# Nanobody substitutions at the surface of L-ectoine synthase

The nanobody covers a patch of L-ectoine synthase, from Streptosporangiaceae, where strands bearing histidine and tyrosine meet loops rich in glycine and charged residues. All structures and binding effects described here are computed rather than measured.

Target sequence: MIFRDIADILHTERDVHHEYYRSTRLLLAEDGAGVGLTDTTLNPGTKAAYGYPDRTEIAYCLSGAATAVDLETGEEHAVGPGVLWVAPPGSRFTLAVTEPTRLICVFDPPIEGTGDRRTGPVRR

Starting nanobody: QVQLQESGGGLVQAGGSLRLSCAASEHLSRFGTLGWFRQAPGKEREFVAAINGDTGDTYYADSVKGRFTISRDNAKRTQYLQMSSLKPEDTAVYYCAASKAFFWIRSPSDYDYWGQGTQVTVSS

The predicted pose of the binder on its target:
């Protein structure tokens, strides 16, 4: 059984800060749970494009407001509390964020890590 | 203005190793995807490797898979290309690149920022 409190991973390498978001990596491939899982808050006033060639992302909105645009179809979707979307492999979309938007994101296959190389041991 | 600067190129014997560095004028957390390309004389610029800044996923051209490793160090604002088991056909000018999108694709047109290049020459 894996038990992990988000409070225990804040300010660690699993607590990733980016210009567009803050993402706590609750499950990575090394954890052996079969999926990756992040608790991610998107910063308001940002717009970014996303897509993963070899991975499905499932995102579920807990709070906030954003607009998702599917770049293959041009379709717009409102994102707010209770909205879920699935981005299959090779999909591309944008998120334009109007309020701080908290998502639970699931990745299949699980994400490997932060991609950041540090002076300490490198995890895969 | 974002600036990227490669270093670490040079002359190396076949079978040897070399590490290229790419220093950025900005925090790497500003970018979505970081990459390396190369161009041999008389050829088009070709994809070598990329790393997704959100997931840490790495992608490689088939010709370098298993021999090259892309990584980054956010504290140093630097991405790296570790090259091993070098072959004469790896001889090229190597360019680092960055994109604002978190979507990885192999086309040079998907990258927004480029370095000036560093020469790698592999002798037999």
């Amino acid at each position: 059984m894996i038990f992990r409190d988000i409070a225990d991973i804040l300010h660690t390498e699993r607590d990733v800060h980016h210009e567009y978001y803050r993402s706590t990596r609750l499950l990575l491939a090394e954890d052996g749970a079969g999926v990756g899982l992040t608790d991610t808050t998107l910063n308001p006033g940002t717009k970014a494009a996303y897509g993963y060639p070899d991975r499905t992302e499932i995102a579920y909105c807990l709070s906030g407001a954003a607009t998702a645009v599917d770049l293959e179809t041009g379709e717009e979707h409102a994102v707010g509390p209770g909205v879920l979307w699935v981005a299959p492999p090779g999909s591309r979309f944008t998120l334009a964020v109007t309020e701080p938007t908290r998502l639970i994101c699931v990745f299949d296959p699980p994400i490997e890590g932060t991609g950041d190389r540090r002076t300490g041991p490198v995890r895969r | 203005q974002v600036q990227l600067q490669e270093s670490g190129g040079g002359l190396v014997q076949a079978g040897g190793s070399l590490r290229l560095s790419c220093a950025a004028s900005e925090h790497l957390s500003r970018f979505g995807t970081l990459g390396w390309f190369r161009q041999a004389p008389g050829k088009e610029r070709e994809f070598v490797a990329a790393i997704n800044g959100d997931t840490g996923d790495t992608y490689y051209a088939d010709s370098v898979k298993g021999r090259f490793t892309i990584s980054r160090d956010n504290a140093k604002r630097t991405q790296y290309l570790q090259m091993s088991s070098l072959k004469p056909e790896d001889t090229a000018v190597y360019y680092c690149a960055a994109s604002k999108a978190f979507f990885w694709i192999r086309s040079p047109s998907d990258y927004d920022y480029w370095g000036q290049g560093t020469q790698v020459t592999v002798s037999s």

Numbering runs sequentially along each chain, not by an antibody scheme. Residues belong to the binder unless marked as the target's. Each candidate derives from the parent sequence, the best design up to that point.

## Contacts across the binding loops

The first candidate combines R30K in CDR1 with F103M and W104Y in CDR3. R30 grazes target H18 and E19, F103 lies against target Y50, G51 and R92, and W104 rests on target P53. Together the substitutions raise predicted affinity, and this becomes the parent sequence. K30 forms a salt bridge with target E19, M103 adds target A49 to the earlier contacts, and Y104 stays on the proline. The charge pair or the flexible methionine may help, but neither is tested alone.

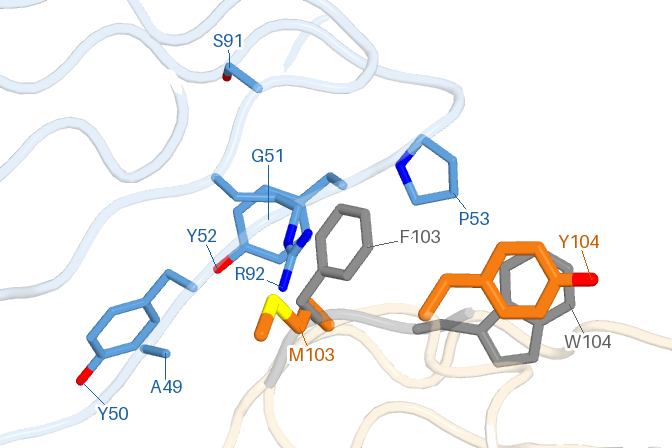
F103M and W104Y beside target Y50, P53 and R92, with old side chains gray, new ones orange and target residues blue. These views use one predicted model apiece and draw its polar contacts as dashes; the description keeps to bonds found in a majority of the models.

Next, G56L and D57Q in CDR2 are examined with M103Q. G56 brushes target T114, D57 pairs with target R55, and M103 covers target A49 to G51 and R92. Predicted binding is greatly diminished. No reliable pose emerges, so the cause is uncertain, although glutamine cannot preserve the salt bridge.

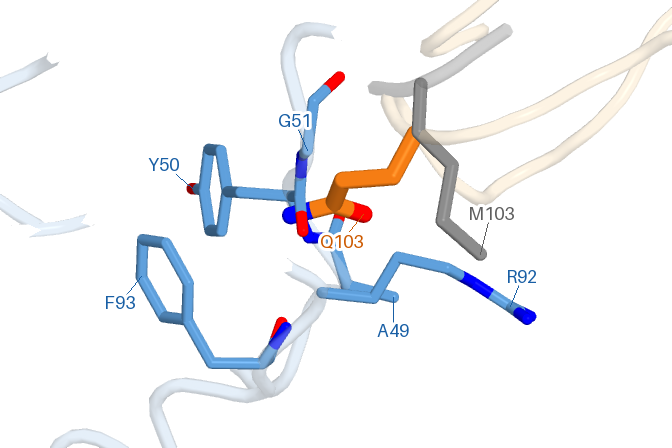
M103Q, laid onto the parent's pose, near target Y50 and R92.

S29A, F31N and D54S span CDR1 and CDR2. S29 and F31 make backbone hydrogen bonds to target H18, while D54 bonds to target Y21 and Y52 and forms a salt bridge with target R25. Modelled with the target, this candidate seems a much weaker binder and cannot be placed with confidence. Losing the carboxylate is one plausible cause.

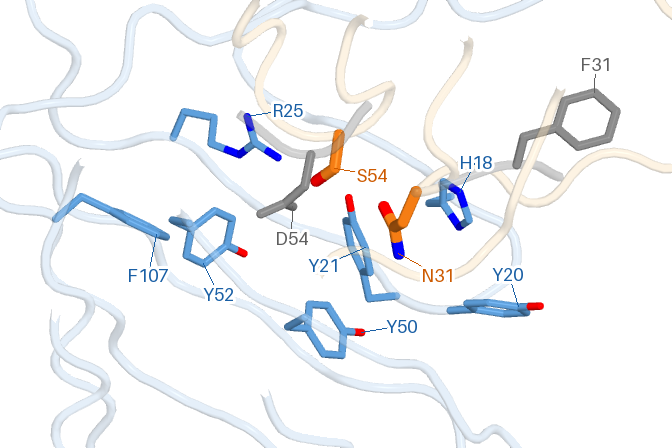
D54S and F31N, laid onto the parent's pose, near target H18, Y21 and R25.

Y104S removes the CDR3 ring that rests on target P53. When it is introduced, predicted binding is essentially unchanged, and the parent sequence is kept. S104 only skims target R92. Elsewhere, G56 gains a backbone hydrogen bond with target G113, and D73 approaches the like-charged target D116. Either the ring contributes little or these shifts offset its loss.

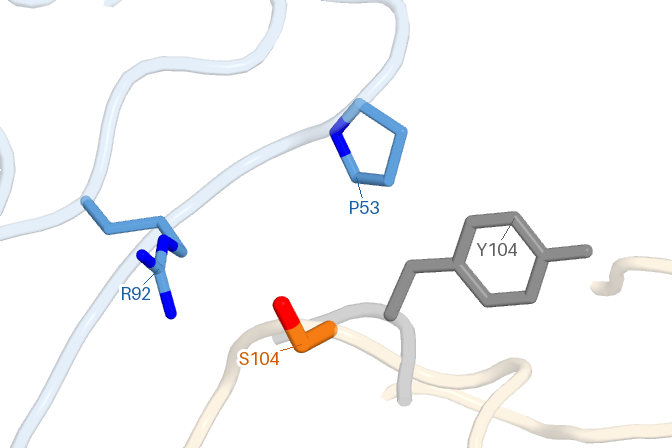
Y104S with target P53 and R92.

S29L, F31R and G56Q alter two CDR1 residues bonded to target H18, plus the glycine near target T114. Affinity is estimated to be far lower than that of the parent sequence. The complex is too uncertain to yield contacts, but larger side chains at 29 or 56 might obstruct a close backbone approach.

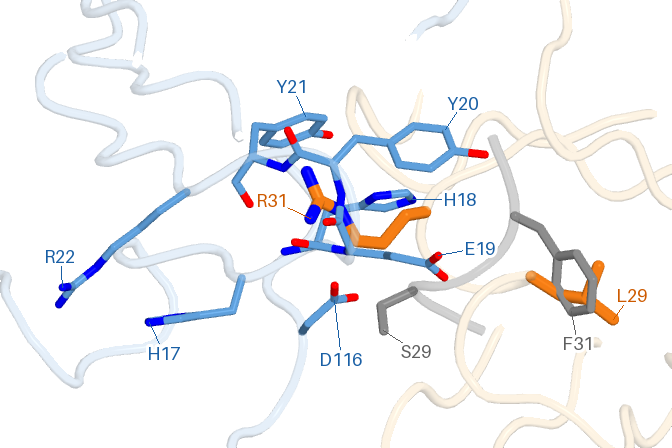
S29L and F31R, laid onto the parent's pose, along target H17 to R22.

## The target's tyrosine cluster and its surroundings

F102R replaces a CDR3 ring nestled among target H18, Y20, Y21, A48 and Y50, at a position whose backbone bonds to target A49 and G51. Binding drops sharply, per the model, leaving no dependable pose. A charged, flexible arginine probably suits this largely aromatic site poorly.

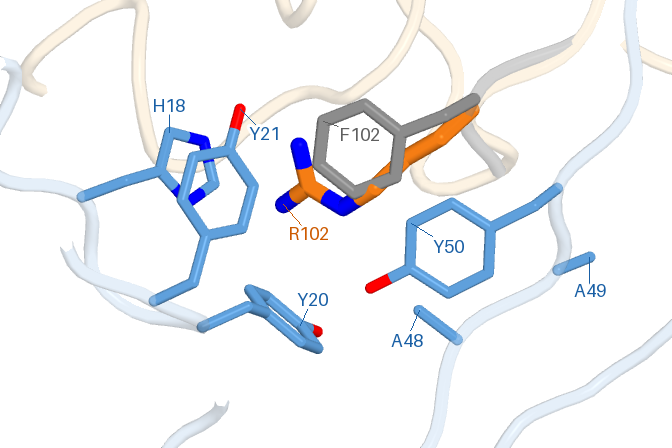
F102R among target H18, Y20, Y21 and Y50.

S29G, F102W and M103L change the serine against target H18 and E19, the ring in the tyrosine cluster and the methionine over target Y50. The combination greatly lowers predicted affinity, and the binder's position becomes uncertain. Tryptophan may be too large for the site, though its effect is not isolated.

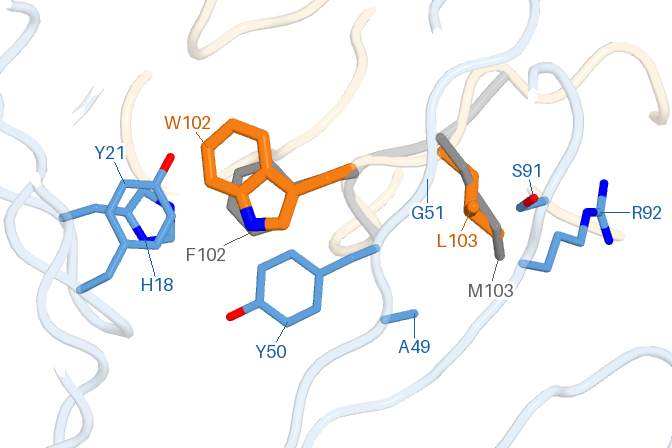
F102W and M103L near target Y21, Y50 and R92.

G53V is examined at a CDR2 glycine that lightly touches target Y21 and T114. Predicted binding is greatly enhanced, and the substitution joins the parent sequence. V53 itself only grazes target H18 and T114, which hardly explains the gain. Elsewhere, K30 packs against target E19, G56 bonds to the backbone of target G113, and framework R19 nears the like-charged target R117. Valine may act indirectly, restricting the loop to a favorable shape.

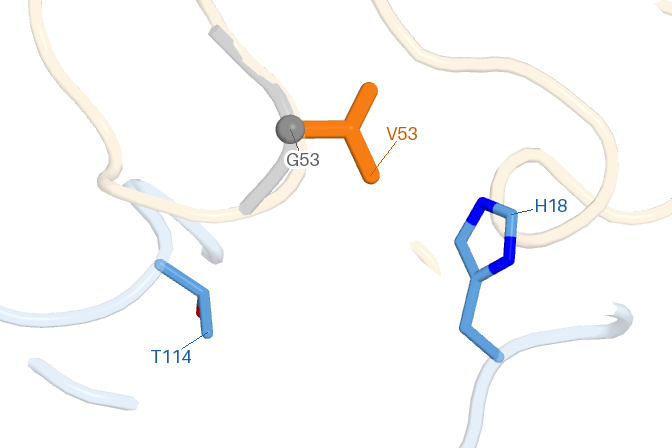
G53V with target H18 and T114.

F102L puts an aliphatic side chain in place of the ring contacting target Y20, Y21 and Y50. In the modelled complex, this candidate appears to bind far more weakly and has no well-defined pose. Hydrophobicity alone seems insufficient, perhaps because leucine lacks a flat face to present to the tyrosines.

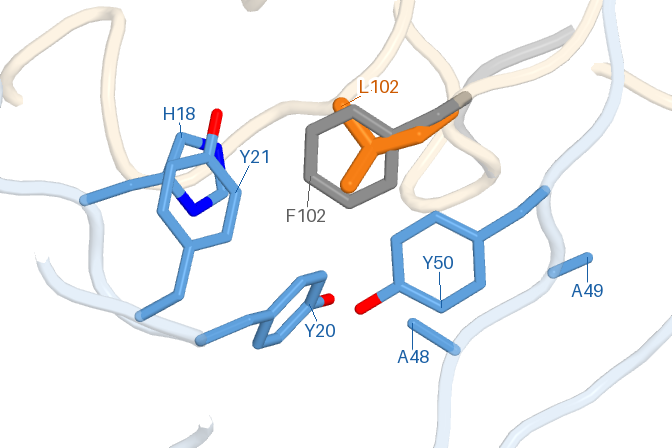
F102L among target Y20, Y21, A48 and Y50.

D54V replaces the CDR2 aspartate that engages target Y21, Y52 and R25. When it enters the parent sequence, computed binding is severely weakened, with no trustworthy placement. Valine can supply neither the salt bridge nor side-chain hydrogen bonds, which likely accounts for the loss.

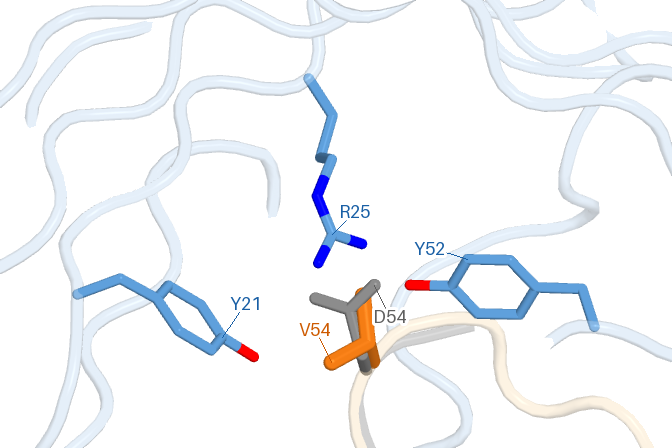
D54V with target Y21, R25 and Y52.

## Around target H18 and Y50

S29D, G32A and F102M all border target H18: S29 bonds to it, G32 brushes it, and F102 packs against it and the nearby tyrosines. Estimated affinity falls far below that of the parent sequence. Without a credible pose the effects cannot be separated, but the result agrees with the other replacements of F102.

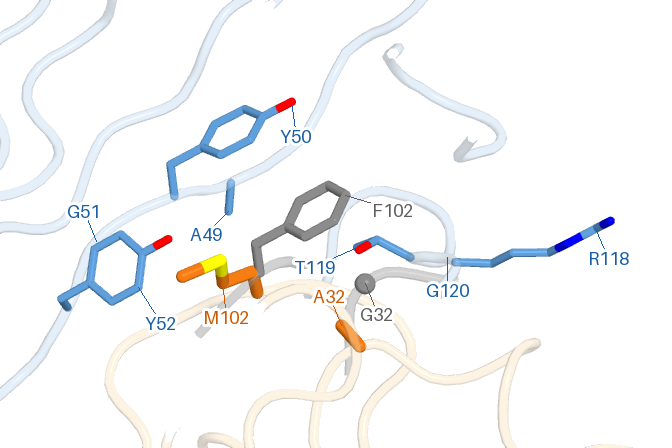
F102M and G32A with target A49 to Y52 and R118.

S29N is tried at the CDR1 serine that lies against target H18 and makes backbone hydrogen bonds with target H18 and E19. Binding rises, per the model, and the substitution is carried forward. N29 retains those contacts and adds a hydrogen bond to the backbone of target H17. Its amide probably reaches a partner that the shorter serine cannot.

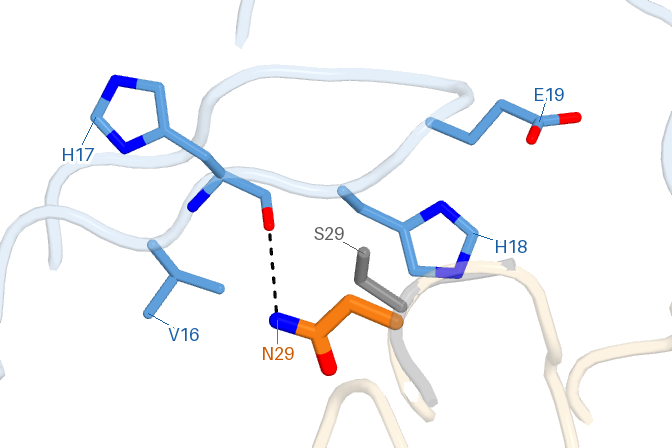
S29N alongside target V16 to E19.

N29L, F102W and M103V replace that asparagine, the ring among the target tyrosines and the methionine on target A49 to G51 and R92. These substitutions lower predicted affinity steeply, and no convincing complex results. Leucine cannot make the amide's hydrogen bond, and the reshaped CDR3 side chains may also fit poorly.

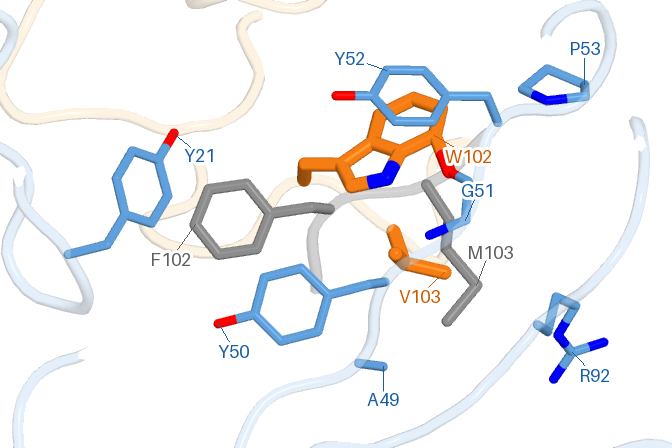
F102W and M103V near target Y21, Y50 and R92.

## The rim and center of the interface

I105G is examined at a CDR3 position with no persistent target contact. Predicted binding is essentially unaffected, and the parent sequence stands. Glycine makes no lasting contact either, suggesting that this side chain matters little to the interface.

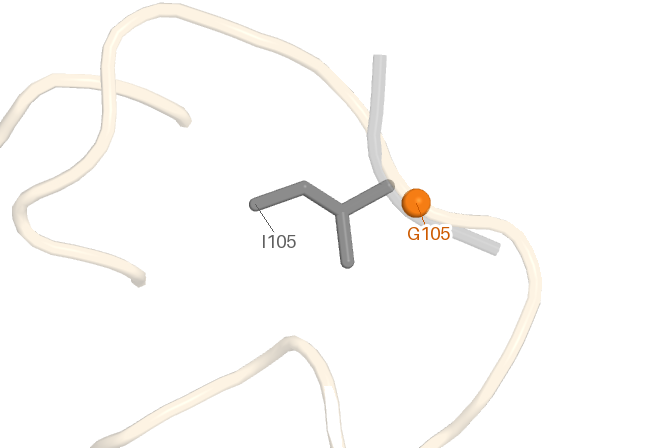
I105G, with no target residue close enough to be drawn.

G56R, Y59F and F102Y come together in the next candidate. G56 bonds to the backbone of target G113, Y59 in CDR2 rests on target P53, and F102 occupies the tyrosine cluster. As modelled, this is seemingly a far weaker binder, with an unresolved pose. Bulk at 56 or an added hydroxyl at 102 could be responsible, and Y59F cannot be excluded.

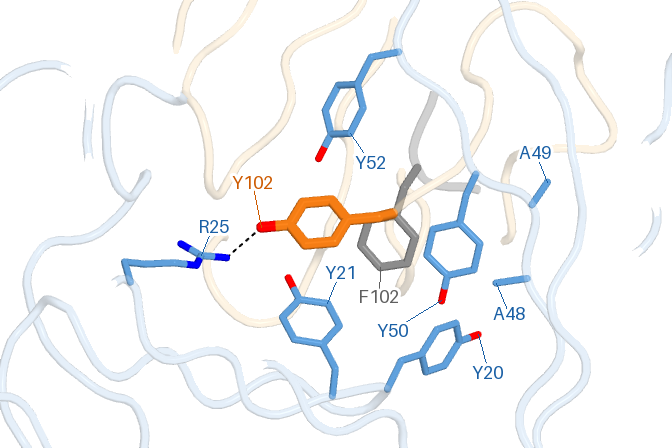
F102Y among target Y20, Y21, Y50 and Y52.

G32D adds an acidic side chain where CDR1 just reaches target H18. With it in the parent sequence, predicted binding is greatly weakened. No reliable contacts are available to explain this, but the position may lack room for a side chain or need glycine's backbone freedom.

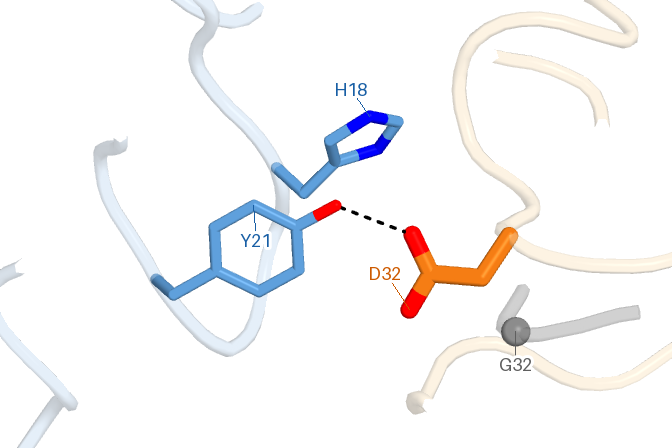
G32D with target H18 and Y21.

I51T changes a CDR2 residue in marginal contact with target G115. Affinity is estimated to be close to that of the parent sequence, which is retained. T51 has no steady target contact, consistent with a peripheral role.

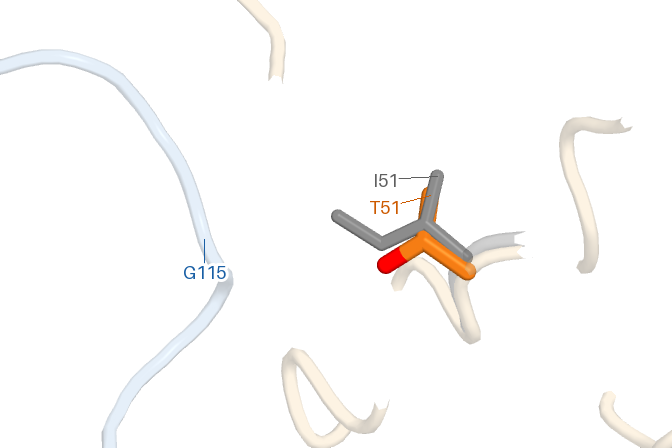
I51T with target G115.

## The interface as a whole

The best design carries S29N, R30K, G53V, F103M and W104Y. It is predicted to bind far better than the starting nanobody, with a confidently modelled interface.

Final sequence: QVQLQESGGGLVQAGGSLRLSCAASEHLNKFGTLGWFRQAPGKEREFVAAINVDTGDTYYADSVKGRFTISRDNAKRTQYLQMSSLKPEDTAVYYCAASKAFMYIRSPSDYDYWGQGTQVTVSS

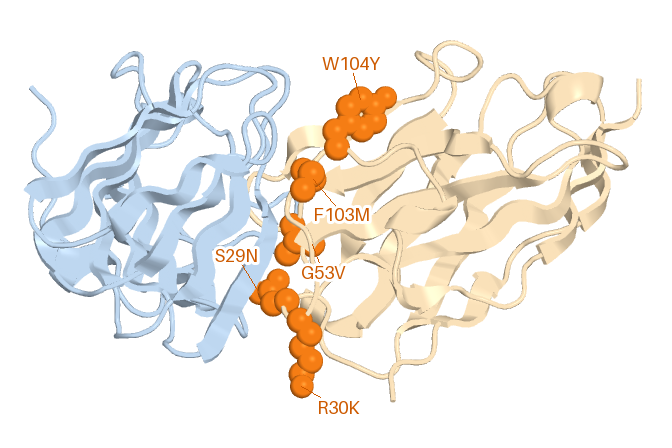
The final complex, with the target pale blue, the binder pale orange and side chains that differ from the start as orange spheres.

The predictions favor two anchors: phenylalanine at 102 in the target's tyrosine cluster, and aspartate at 54 against target Y21 and R25. They also favor valine over glycine at 53, and asparagine at 29 to reach the backbone of target H17. Lysine at 30, paired with target E19, is supported only as part of a set with methionine at 103 and tyrosine at 104.

Around this core, T55 packs against target Y52 and I111, G56 bonds to target G113, D57 pairs with target R55, and Y59 covers target P53. Framework R72 to A75 lie along target T114 to R118. None of these positions is varied alone.

The predictions argue against replacing F102, removing the carboxylate of D54 or adding a side chain at G32. Larger residues at 56 also fare poorly, though only combinations test them. Positions 51, 104 and 105 accept the smaller residues tried, with no clear change in predicted binding.